The binder covers a mostly helical surface of peptidoglycan-associated lipoprotein from Betaproteobacteria, where arginines and glutamates lie beside nonpolar side chains. All structures and binding effects described here come from prediction rather than measurement.

Target sequence: MLDPFNPQSILAKQRSVYFDFNSFTVSEQYRGLVETHGKYLASTPQQRVVIEGNTDARGGSEYNLALGQRRAEAVRRMLTLLGVSDTQVETISLGKEKPKALGNTDADYAENRRADFNYKR

Starting antibody Fv: VH: QVQLVQSGAEVKKPGSSVKVSCKASGYTFKKHAIHWVRQAPGQGLEWMGEIVPFYNAADYNQRFKGRVTITADESTSTAYMELSSLRSEDTAVYYCARDALRKPGVLDIWGQGTLVTVSS VL: DIVMTQTPLSLSVTPGQPASISCRSSQSLLFFLDLYELHWYLQKPGQSPQLLIYEASNRASGVPDRFSGSGSGTDFTLKISRVEAEDVGVYYCMQGLELPLTFGQGTKLEIK

A model of the two together, with the target as the first chain:
Amino acid sequence: MLDPFNPQSILAKQRSVYFDFNSFTVSEQYRGLVETHGKYLASTPQQRVVIEGNTDARGGSEYNLALGQRRAEAVRRMLTLLGVSDTQVETISLGKEKPKALGNTDADYAENRRADFNYKR
Amino acid sequence: QVQLVQSGAEVKKPGSSVKVSCKASGYTFKKHAIHWVRQAPGQGLEWMGEIVPFYNAADYNQRFKGRVTITADESTSTAYMELSSLRSEDTAVYYCARDALRKPGVLDIWGQGTLVTVSS
Amino acid sequence: DIVMTQTPLSLSVTPGQPASISCRSSQSLLFFLDLYELHWYLQKPGQSPQLLIYEASNRASGVPDRFSGSGSGTDFTLKISRVEAEDVGVYYCMQGLELPLTFGQGTKLEIK
């Protein structure tokens, strides 16, 4: 049974889409992840999710807020195409303010270029 | 009535700058990106850049190599495009256009265009 | 940059006859599932461009049903089932998938 609040569920384990530098395109390797979340949300009309867009630390705060929002909206558009209702999905941008990785390596930057599924009870 | 109204035609000398305005009305300005597209005489359409007013964030076509600056003023619902170091090949009609809501790149409303002539 | 190529570049059509314009992209314009970021604009003589078809096949508001769009991947087509005098102008395809946004060269439609 899919349950985003169960840490062993695939919905909890695979809840982030990652992006290339300055990109808000969701690459093909994340289609399955988005489809799994979309199928669950479409089958569970009362379940809500916030898609949180994030960037790495490079660039100004305003630029990164815009890029984060574009990343979150790209995921939202995909969910809508999978039959998820607009009322189930909210988008926000965190810009560069909530990094997963605190270092300045390329790998750290890649870890922060993401959109996260944050399910709401 | 949703519309975009642009500033009037301009004649400029090489090396100078031009700033074209695009005033939006009839919709929530910050919800829609504004794009700038130009058309040289007898030529096709060329995308110059866009701005998302909500985030005050612009993206540029790198062909202009830092000569273009796009800004927005939410208090007046007006977007601006400034092109510097003008050359004769910059003679064109400059259009602003907005995105359809939540459909990036779908330009559903266009301004009337602004002719900029660059001549010695 | 994604290159957009239109054919033909010029088209002369008898009123009431069909017209067809091809647009090809240098890479797939697939966003997700069956949604393609390919849009068509019409620029009538002396006017600004106007949106005609979005996302390959959807007519914009107010566009007559004699206009239709189709295609997938890298190959797209705009069709006019019965050309009318008001359809004269230049037709542009455009990709919205990646920045910079890029247009085809345009197809000039004339009535003969």

Numbering is sequential along each chain. At the start, light-chain CDR-L1 lies against target Met78, Leu81 and Leu82, while acidic binder residues pair with target Arg70 and Arg77. Each mutant is made from, and compared with, the best design so far, called the template.

## Mutant 1

Does heavy-chain Tyr55→His / light-chain Phe31→Tyr favour or disfavour binding?

Prediction: It disfavours binding. In the template, heavy-chain Tyr55 touches target Leu65 and hydrogen-bonds to Gln69, while light-chain Phe31 rests on target Arg77, Met78 and Leu81. The mutant cannot be placed reliably, so its contacts are unknown.

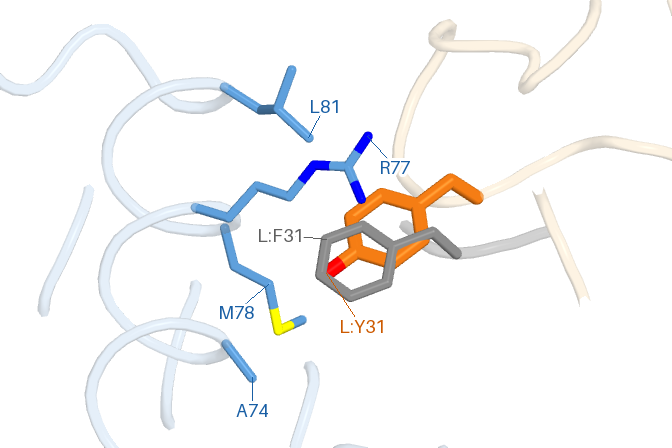
Light-chain Phe31→Tyr, old side chain gray and new orange, with target Ala74, Arg77, Met78 and Leu81 in blue. These views use one predicted model apiece and draw its polar contacts as dashes; the description keeps to bonds found in a majority of the models.

## Mutant 2

Is there any binding benefit from heavy-chain Val52→Ile / light-chain Phe32→Leu?

Prediction: None, the pair is a liability. Heavy-chain Val52 has no steady contact, whereas light-chain Phe32 meets target Arg31, Met78, Leu81 and Leu82. Leucine may cover that patch less well, but the new pose is uncertain and either mutation could be responsible.

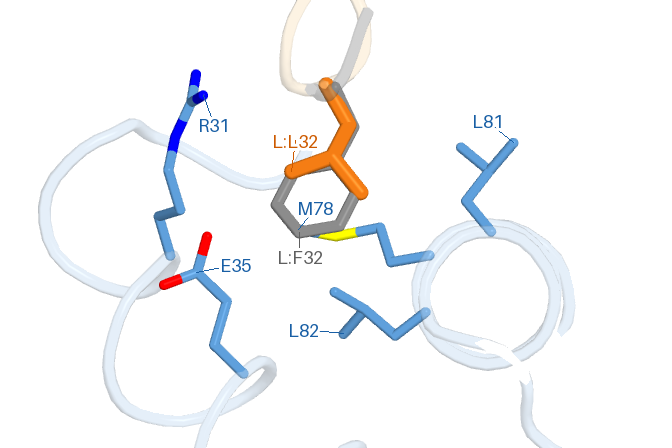
Light-chain Phe32→Leu beside target Arg31, Met78, Leu81 and Leu82.

## Mutant 3

Does light-chain Phe31→His reduce binding?

Prediction: Yes, it reduces it. No dependable pose emerges, but a smaller, polar ring probably suits target Met78 and Leu81 less well than phenylalanine.

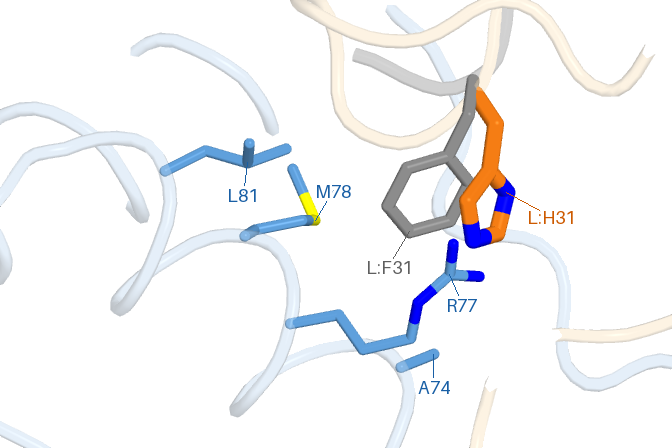
Light-chain Phe31→His, overlaid on the template's pose, with target Arg77, Met78 and Leu81.

## Mutant 4

Would light-chain Phe31→Arg / Glu37→Ser bind better or worse than the template?

Prediction: Worse. The pair removes an aromatic contact and the salt bridge from light-chain Glu37 to target Arg77. Positive charge near that arginine may also be repelled, though the new geometry is unresolved.

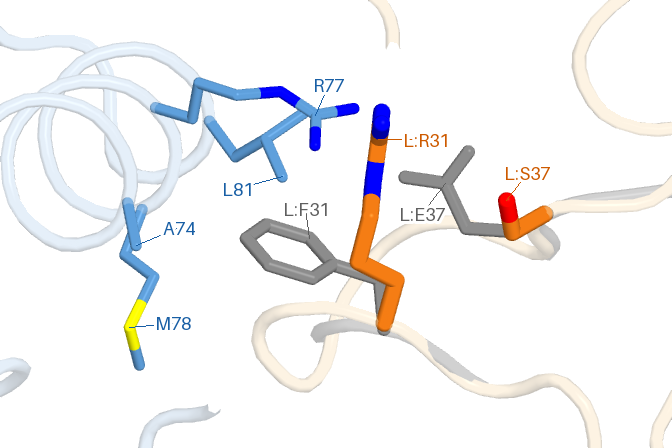
Light-chain Phe31→Arg / Glu37→Ser, overlaid on the template's pose, with target Arg77, Met78 and Leu81.

## Mutant 5

Does light-chain Phe31→Tyr alone favour or disfavour binding?

Prediction: It disfavours binding, and so could account for mutant 1. Again there is no trustworthy pose. Tyrosine adds only a hydroxyl, suggesting that the site by target Met78 tolerates polar groups poorly.

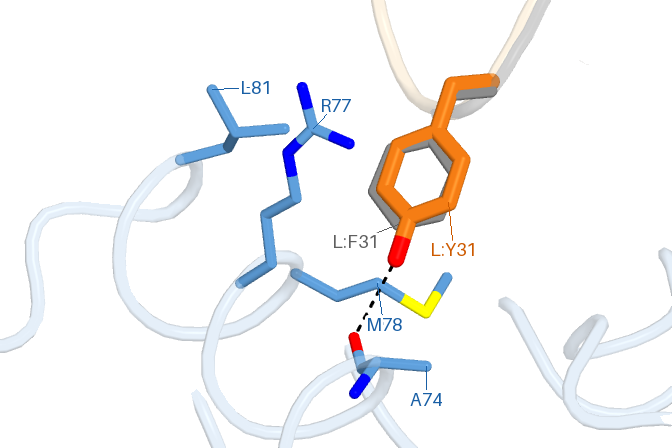
Light-chain Phe31→Tyr beside target Ala74, Arg77, Met78 and Leu81.

## Mutant 6

Does heavy-chain Tyr55→Asp bring any binding benefit?

Prediction: None, it weakens binding. This CDR-H2 tyrosine lies against target Leu65 and Gln69. A short, charged aspartate probably cannot replace the ring, although the mutant's placement is too uncertain to confirm this.

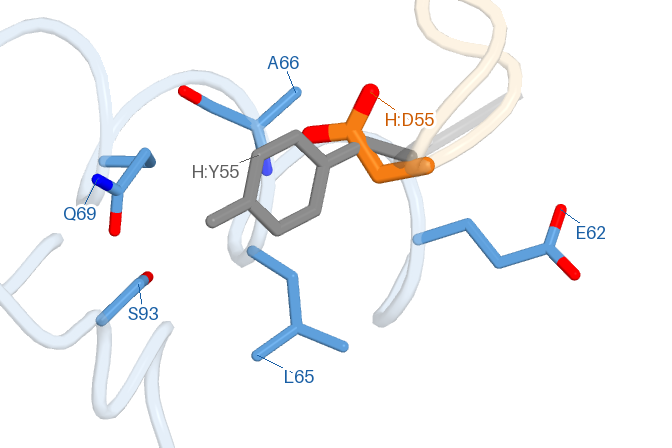
Heavy-chain Tyr55→Asp, overlaid on the template's pose, with target Leu65, Gln69 and Ser93.

## Mutant 7

Does heavy-chain Gly105→Ile reduce binding?

Prediction: No, it greatly increases it. The CDR-H3 glycine has no lasting contact, while isoleucine packs against target Phe24 and Arg70, plausibly filling empty space.

Elsewhere, heavy-chain Val52 reaches target Ala66, and the backbone of heavy-chain Leu101 hydrogen-bonds to target Arg76. Heavy-chain Arg102 no longer crowds that like-charged residue, though light-chain Glu37 loses its salt bridge. This mutant becomes the template.

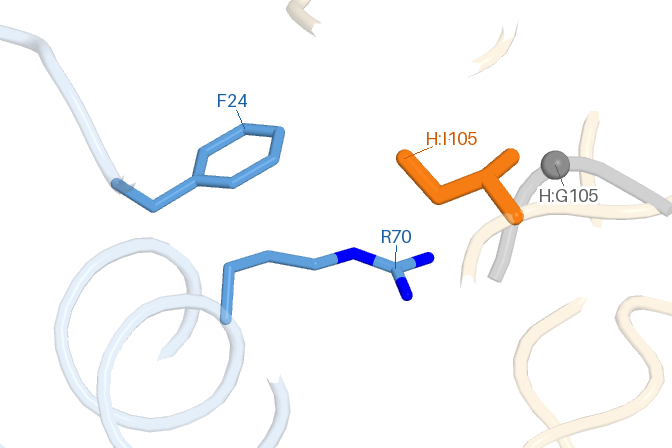
Heavy-chain Gly105→Ile with target Phe24 and Arg70, the previous binder overlaid on the new pose.

## Mutant 8

Would heavy-chain Ala57→Trp / light-chain Glu98→Leu bind better or worse than the template?

Prediction: Far worse. Heavy-chain Ala57 fits against target Glu62, Leu65 and Ala66, whereas tryptophan meets Glu62 and Tyr63. Heavy-chain Tyr55 loses its hold on target Ser93, suggesting that the bulk displaces CDR-H2. Light-chain position 98 only grazes the target in either form.

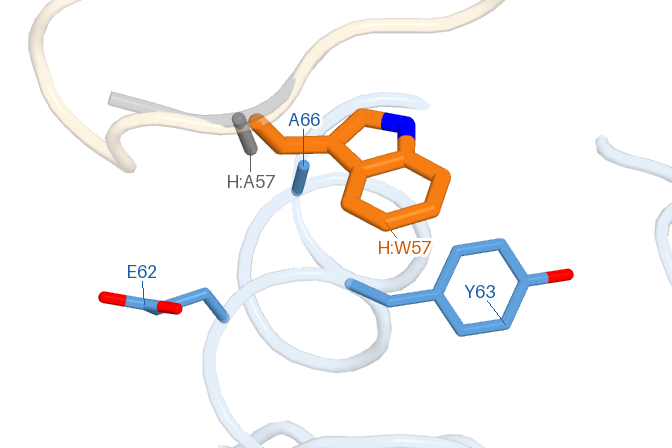
Heavy-chain Ala57→Trp with target Glu62, Tyr63 and Ala66, the template overlaid on the new pose.

## Mutant 9

Does heavy-chain Val52→Phe / Arg102→Pro favour or disfavour binding?

Prediction: It favours binding. Valine touches only target Ala66, while phenylalanine extends along the helix to Gln69 and Arg70. In CDR-H3, proline trades the arginine's salt bridge with target Asp86 for packing against Arg76.

Broader packing may outweigh the losses, which include the backbone hydrogen bond from heavy-chain Leu101, but neither mutation is tested alone. Both enter the template.

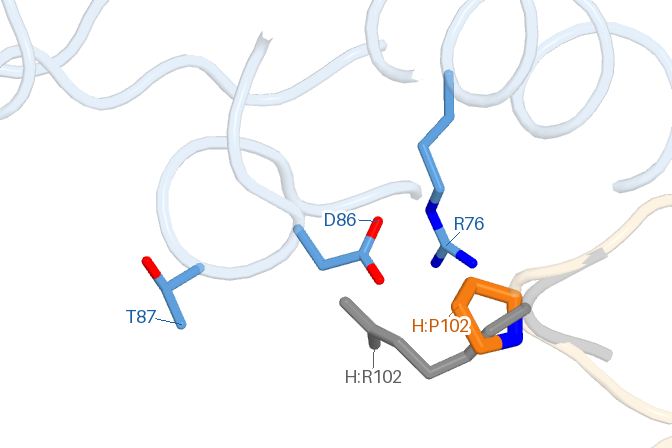
Heavy-chain Arg102→Pro beside target Arg76, Asp86 and Thr87.

## Mutant 10

Is there any binding benefit from heavy-chain Asp99→Glu?

Prediction: No benefit, no harm. Both acids form a salt bridge with target Arg70, which may be what matters most. The longer glutamate approaches like-charged target Glu73, and heavy-chain His35 loses its hydrogen bond to target Arg70, without net cost. The template keeps aspartate.

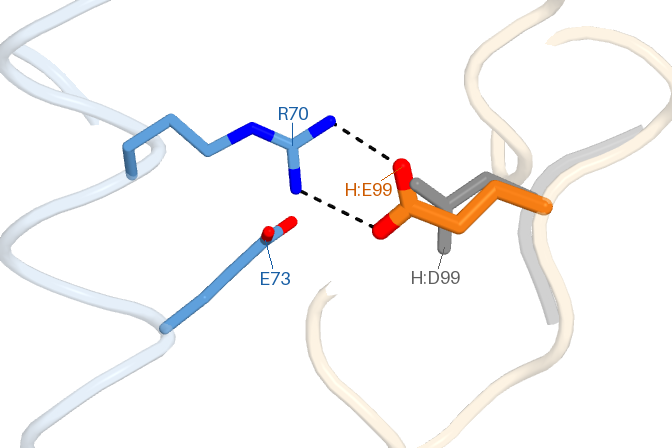
Heavy-chain Asp99→Glu beside target Arg70 and Glu73.

## Mutant 11

Does heavy-chain Ala57→Val / Pro104→Trp reduce binding?

Prediction: Yes, sharply. Valine keeps alanine's contacts with target Glu62 and Leu65 and adds Ala66. Tryptophan, like proline, leans on target Arg77. Both side chains grow, but the contacts do not explain the drop.

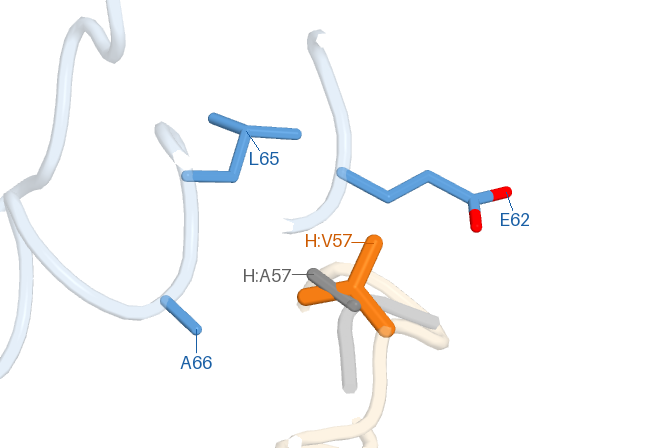
Heavy-chain Ala57→Val beside target Glu62, Leu65 and Ala66.

## Mutant 12

Would heavy-chain Phe52→Tyr / light-chain Leu97→Val bind better or worse than the template?

Prediction: Worse. Tyrosine keeps the ring's contacts and adds hydrogen bonds to target Arg70 and Glu73. Light-chain position 97 still just brushes target Phe24, and light-chain Leu33 loses contact with target Leu81. The new bonds may not repay the cost of stripping water from polar groups, though either mutation could be at fault.

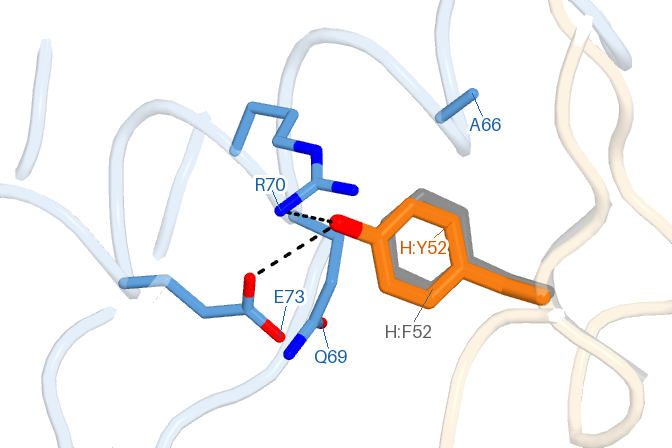
Heavy-chain Phe52→Tyr beside target Ala66, Gln69, Arg70 and Glu73.

## Mutant 13

Does heavy-chain Asp99→Thr / light-chain Phe32→Tyr favour or disfavour binding?

Prediction: It disfavours binding. Threonine gives up the salt bridge to target Arg70, while tyrosine retains phenylalanine's packing and adds a hydrogen bond to target Glu35. The missing charge pair seems the likelier cause.

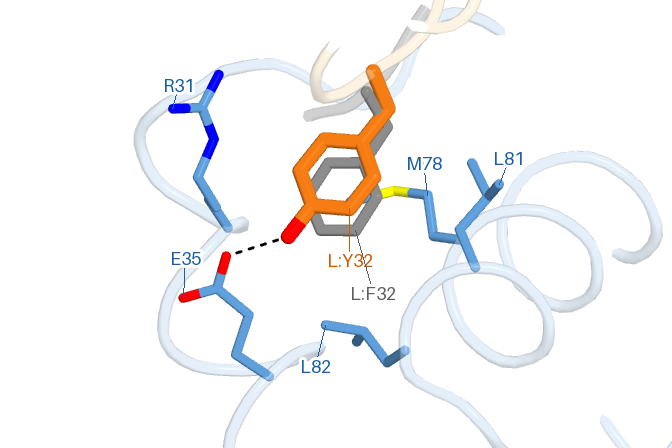
Light-chain Phe32→Tyr beside target Arg31, Glu35, Met78, Leu81 and Leu82.

## Mutant 14

Does heavy-chain Pro104→Leu / light-chain Leu30→Tyr bring any binding benefit?

Prediction: Yes, a benefit is expected. Heavy-chain Leu104 exchanges proline's contact with target Arg77 for Phe24 and Ala74, natural partners for a nonpolar side chain, and its backbone hydrogen-bonds to target Arg70. Light-chain Tyr30 reaches target Arg31, whereas leucine has no steady partner. Either may contribute, and both enter the template.

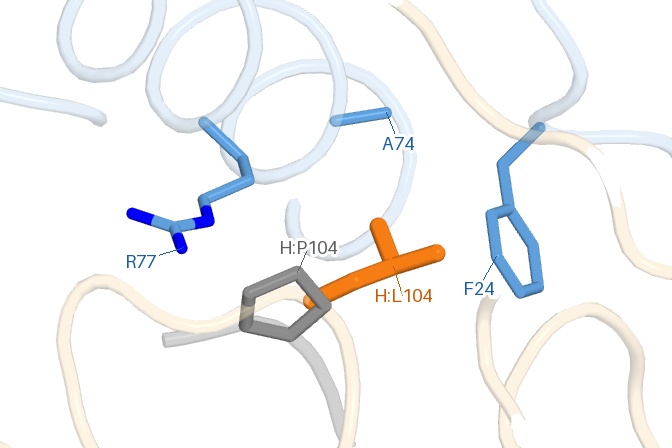
Heavy-chain Pro104→Leu beside target Phe24, Ala74 and Arg77.

## Mutant 15

Does light-chain Phe32→Tyr alone reduce binding?

Prediction: No, binding holds. The ring keeps its contacts, and the added hydrogen bond to target Glu35 brings no clear gain. Although the template differs, this points to heavy-chain Asp99→Thr as the problem in mutant 13. Phenylalanine stays.

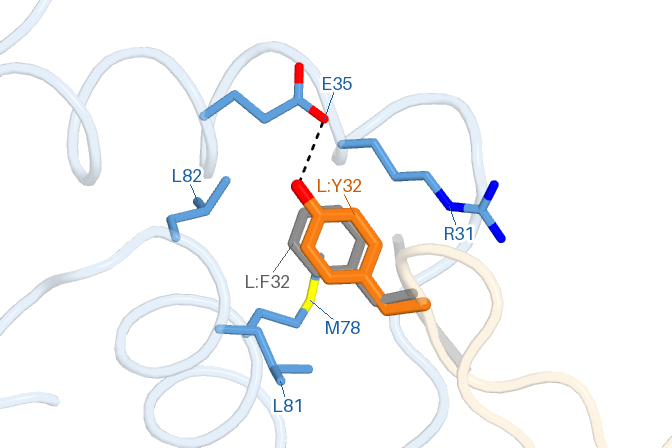
Light-chain Phe32→Tyr with target Arg31, Glu35, Met78, Leu81 and Leu82.

## Mutant 16

Would heavy-chain Pro102→Ser / light-chain Tyr30→Leu bind better or worse than the template?

Prediction: Neither, it is about the same. Serine replaces proline's packing against target Thr80 and Asp86 with a hydrogen bond to the latter, and leucine loses contact with target Arg31. Unless these effects cancel, heavy-chain Leu104 probably supplies most of mutant 14's gain. The template is unchanged.

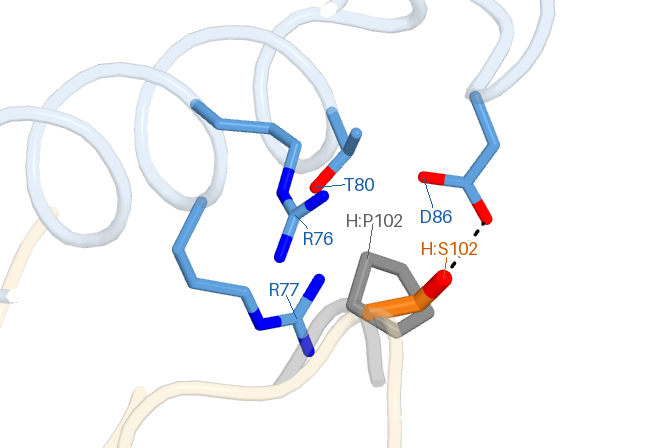
Heavy-chain Pro102→Ser beside target Arg76, Arg77, Thr80 and Asp86.

## Mutant 17

Does heavy-chain Lys103→Tyr / Ile105→Trp favour or disfavour binding?

Prediction: It strongly disfavours binding. Tyrosine replaces a like charge near target Arg77 with packing, and tryptophan meets target Phe24 and Arg70 as isoleucine does. However, heavy-chain His35, Ala57 and Asp59 lose contacts with target Arg70, Leu65 and Tyr63, respectively. Tryptophan may be too bulky here, though its effect is not isolated.

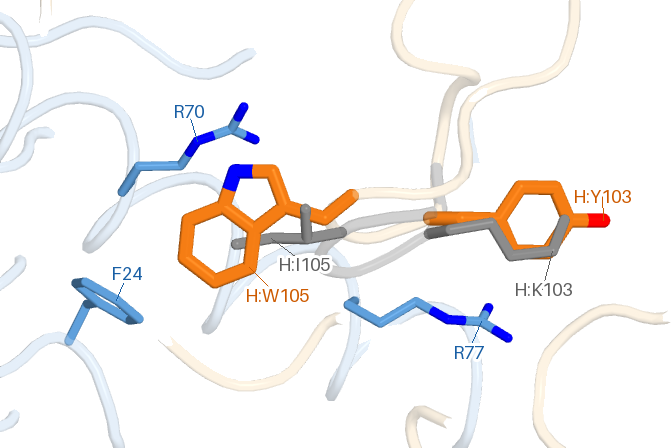
Heavy-chain Lys103→Tyr / Ile105→Trp beside target Phe24, Arg70 and Arg77.

## The overall best design

Mutant 14 ranks best and is predicted to bind far better than the start, with a confidently modelled interface. It carries heavy-chain Val52→Phe / Arg102→Pro / Pro104→Leu / Gly105→Ile and light-chain Leu30→Tyr.

Final sequence: VH: QVQLVQSGAEVKKPGSSVKVSCKASGYTFKKHAIHWVRQAPGQGLEWMGEIFPFYNAADYNQRFKGRVTITADESTSTAYMELSSLRSEDTAVYYCARDALPKLIVLDIWGQGTLVTVSS VL: DIVMTQTPLSLSVTPGQPASISCRSSQSLYFFLDLYELHWYLQKPGQSPQLLIYEASNRASGVPDRFSGSGSGTDFTLKISRVEAEDVGVYYCMQGLELPLTFGQGTKLEIK

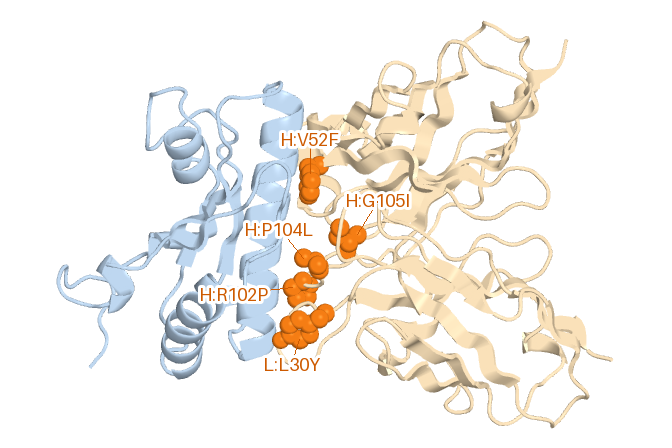
The final complex, target pale blue and binder pale orange, with side chains that differ from the start as orange spheres.

## What this target wants

The predictions favour aliphatic side chains at heavy-chain positions 104 and 105, against target Phe24, with the clearest evidence for isoleucine at 105. Around target Arg70 they favour an acid at heavy-chain position 99, alongside heavy-chain Glu50 and, on evidence from paired mutations, Phe52.

Aromatic rings carry much of the remaining interface: heavy-chain Tyr55 by target Leu65 and Gln69, and light-chain Phe31 and Phe32 over target Met78 and Leu81. Light-chain position 32 accepts tyrosine, but position 31 prefers phenylalanine.

The predictions argue against polar replacements at light-chain position 31, removing those rings, or neutralising heavy-chain position 99. The largest losses accompany enlarging heavy-chain Ala57 or placing tryptophan at heavy-chain position 104 or 105, always in double mutants. Overall, they favour well-fitted nonpolar packing over sheer bulk or extra hydrogen bonds.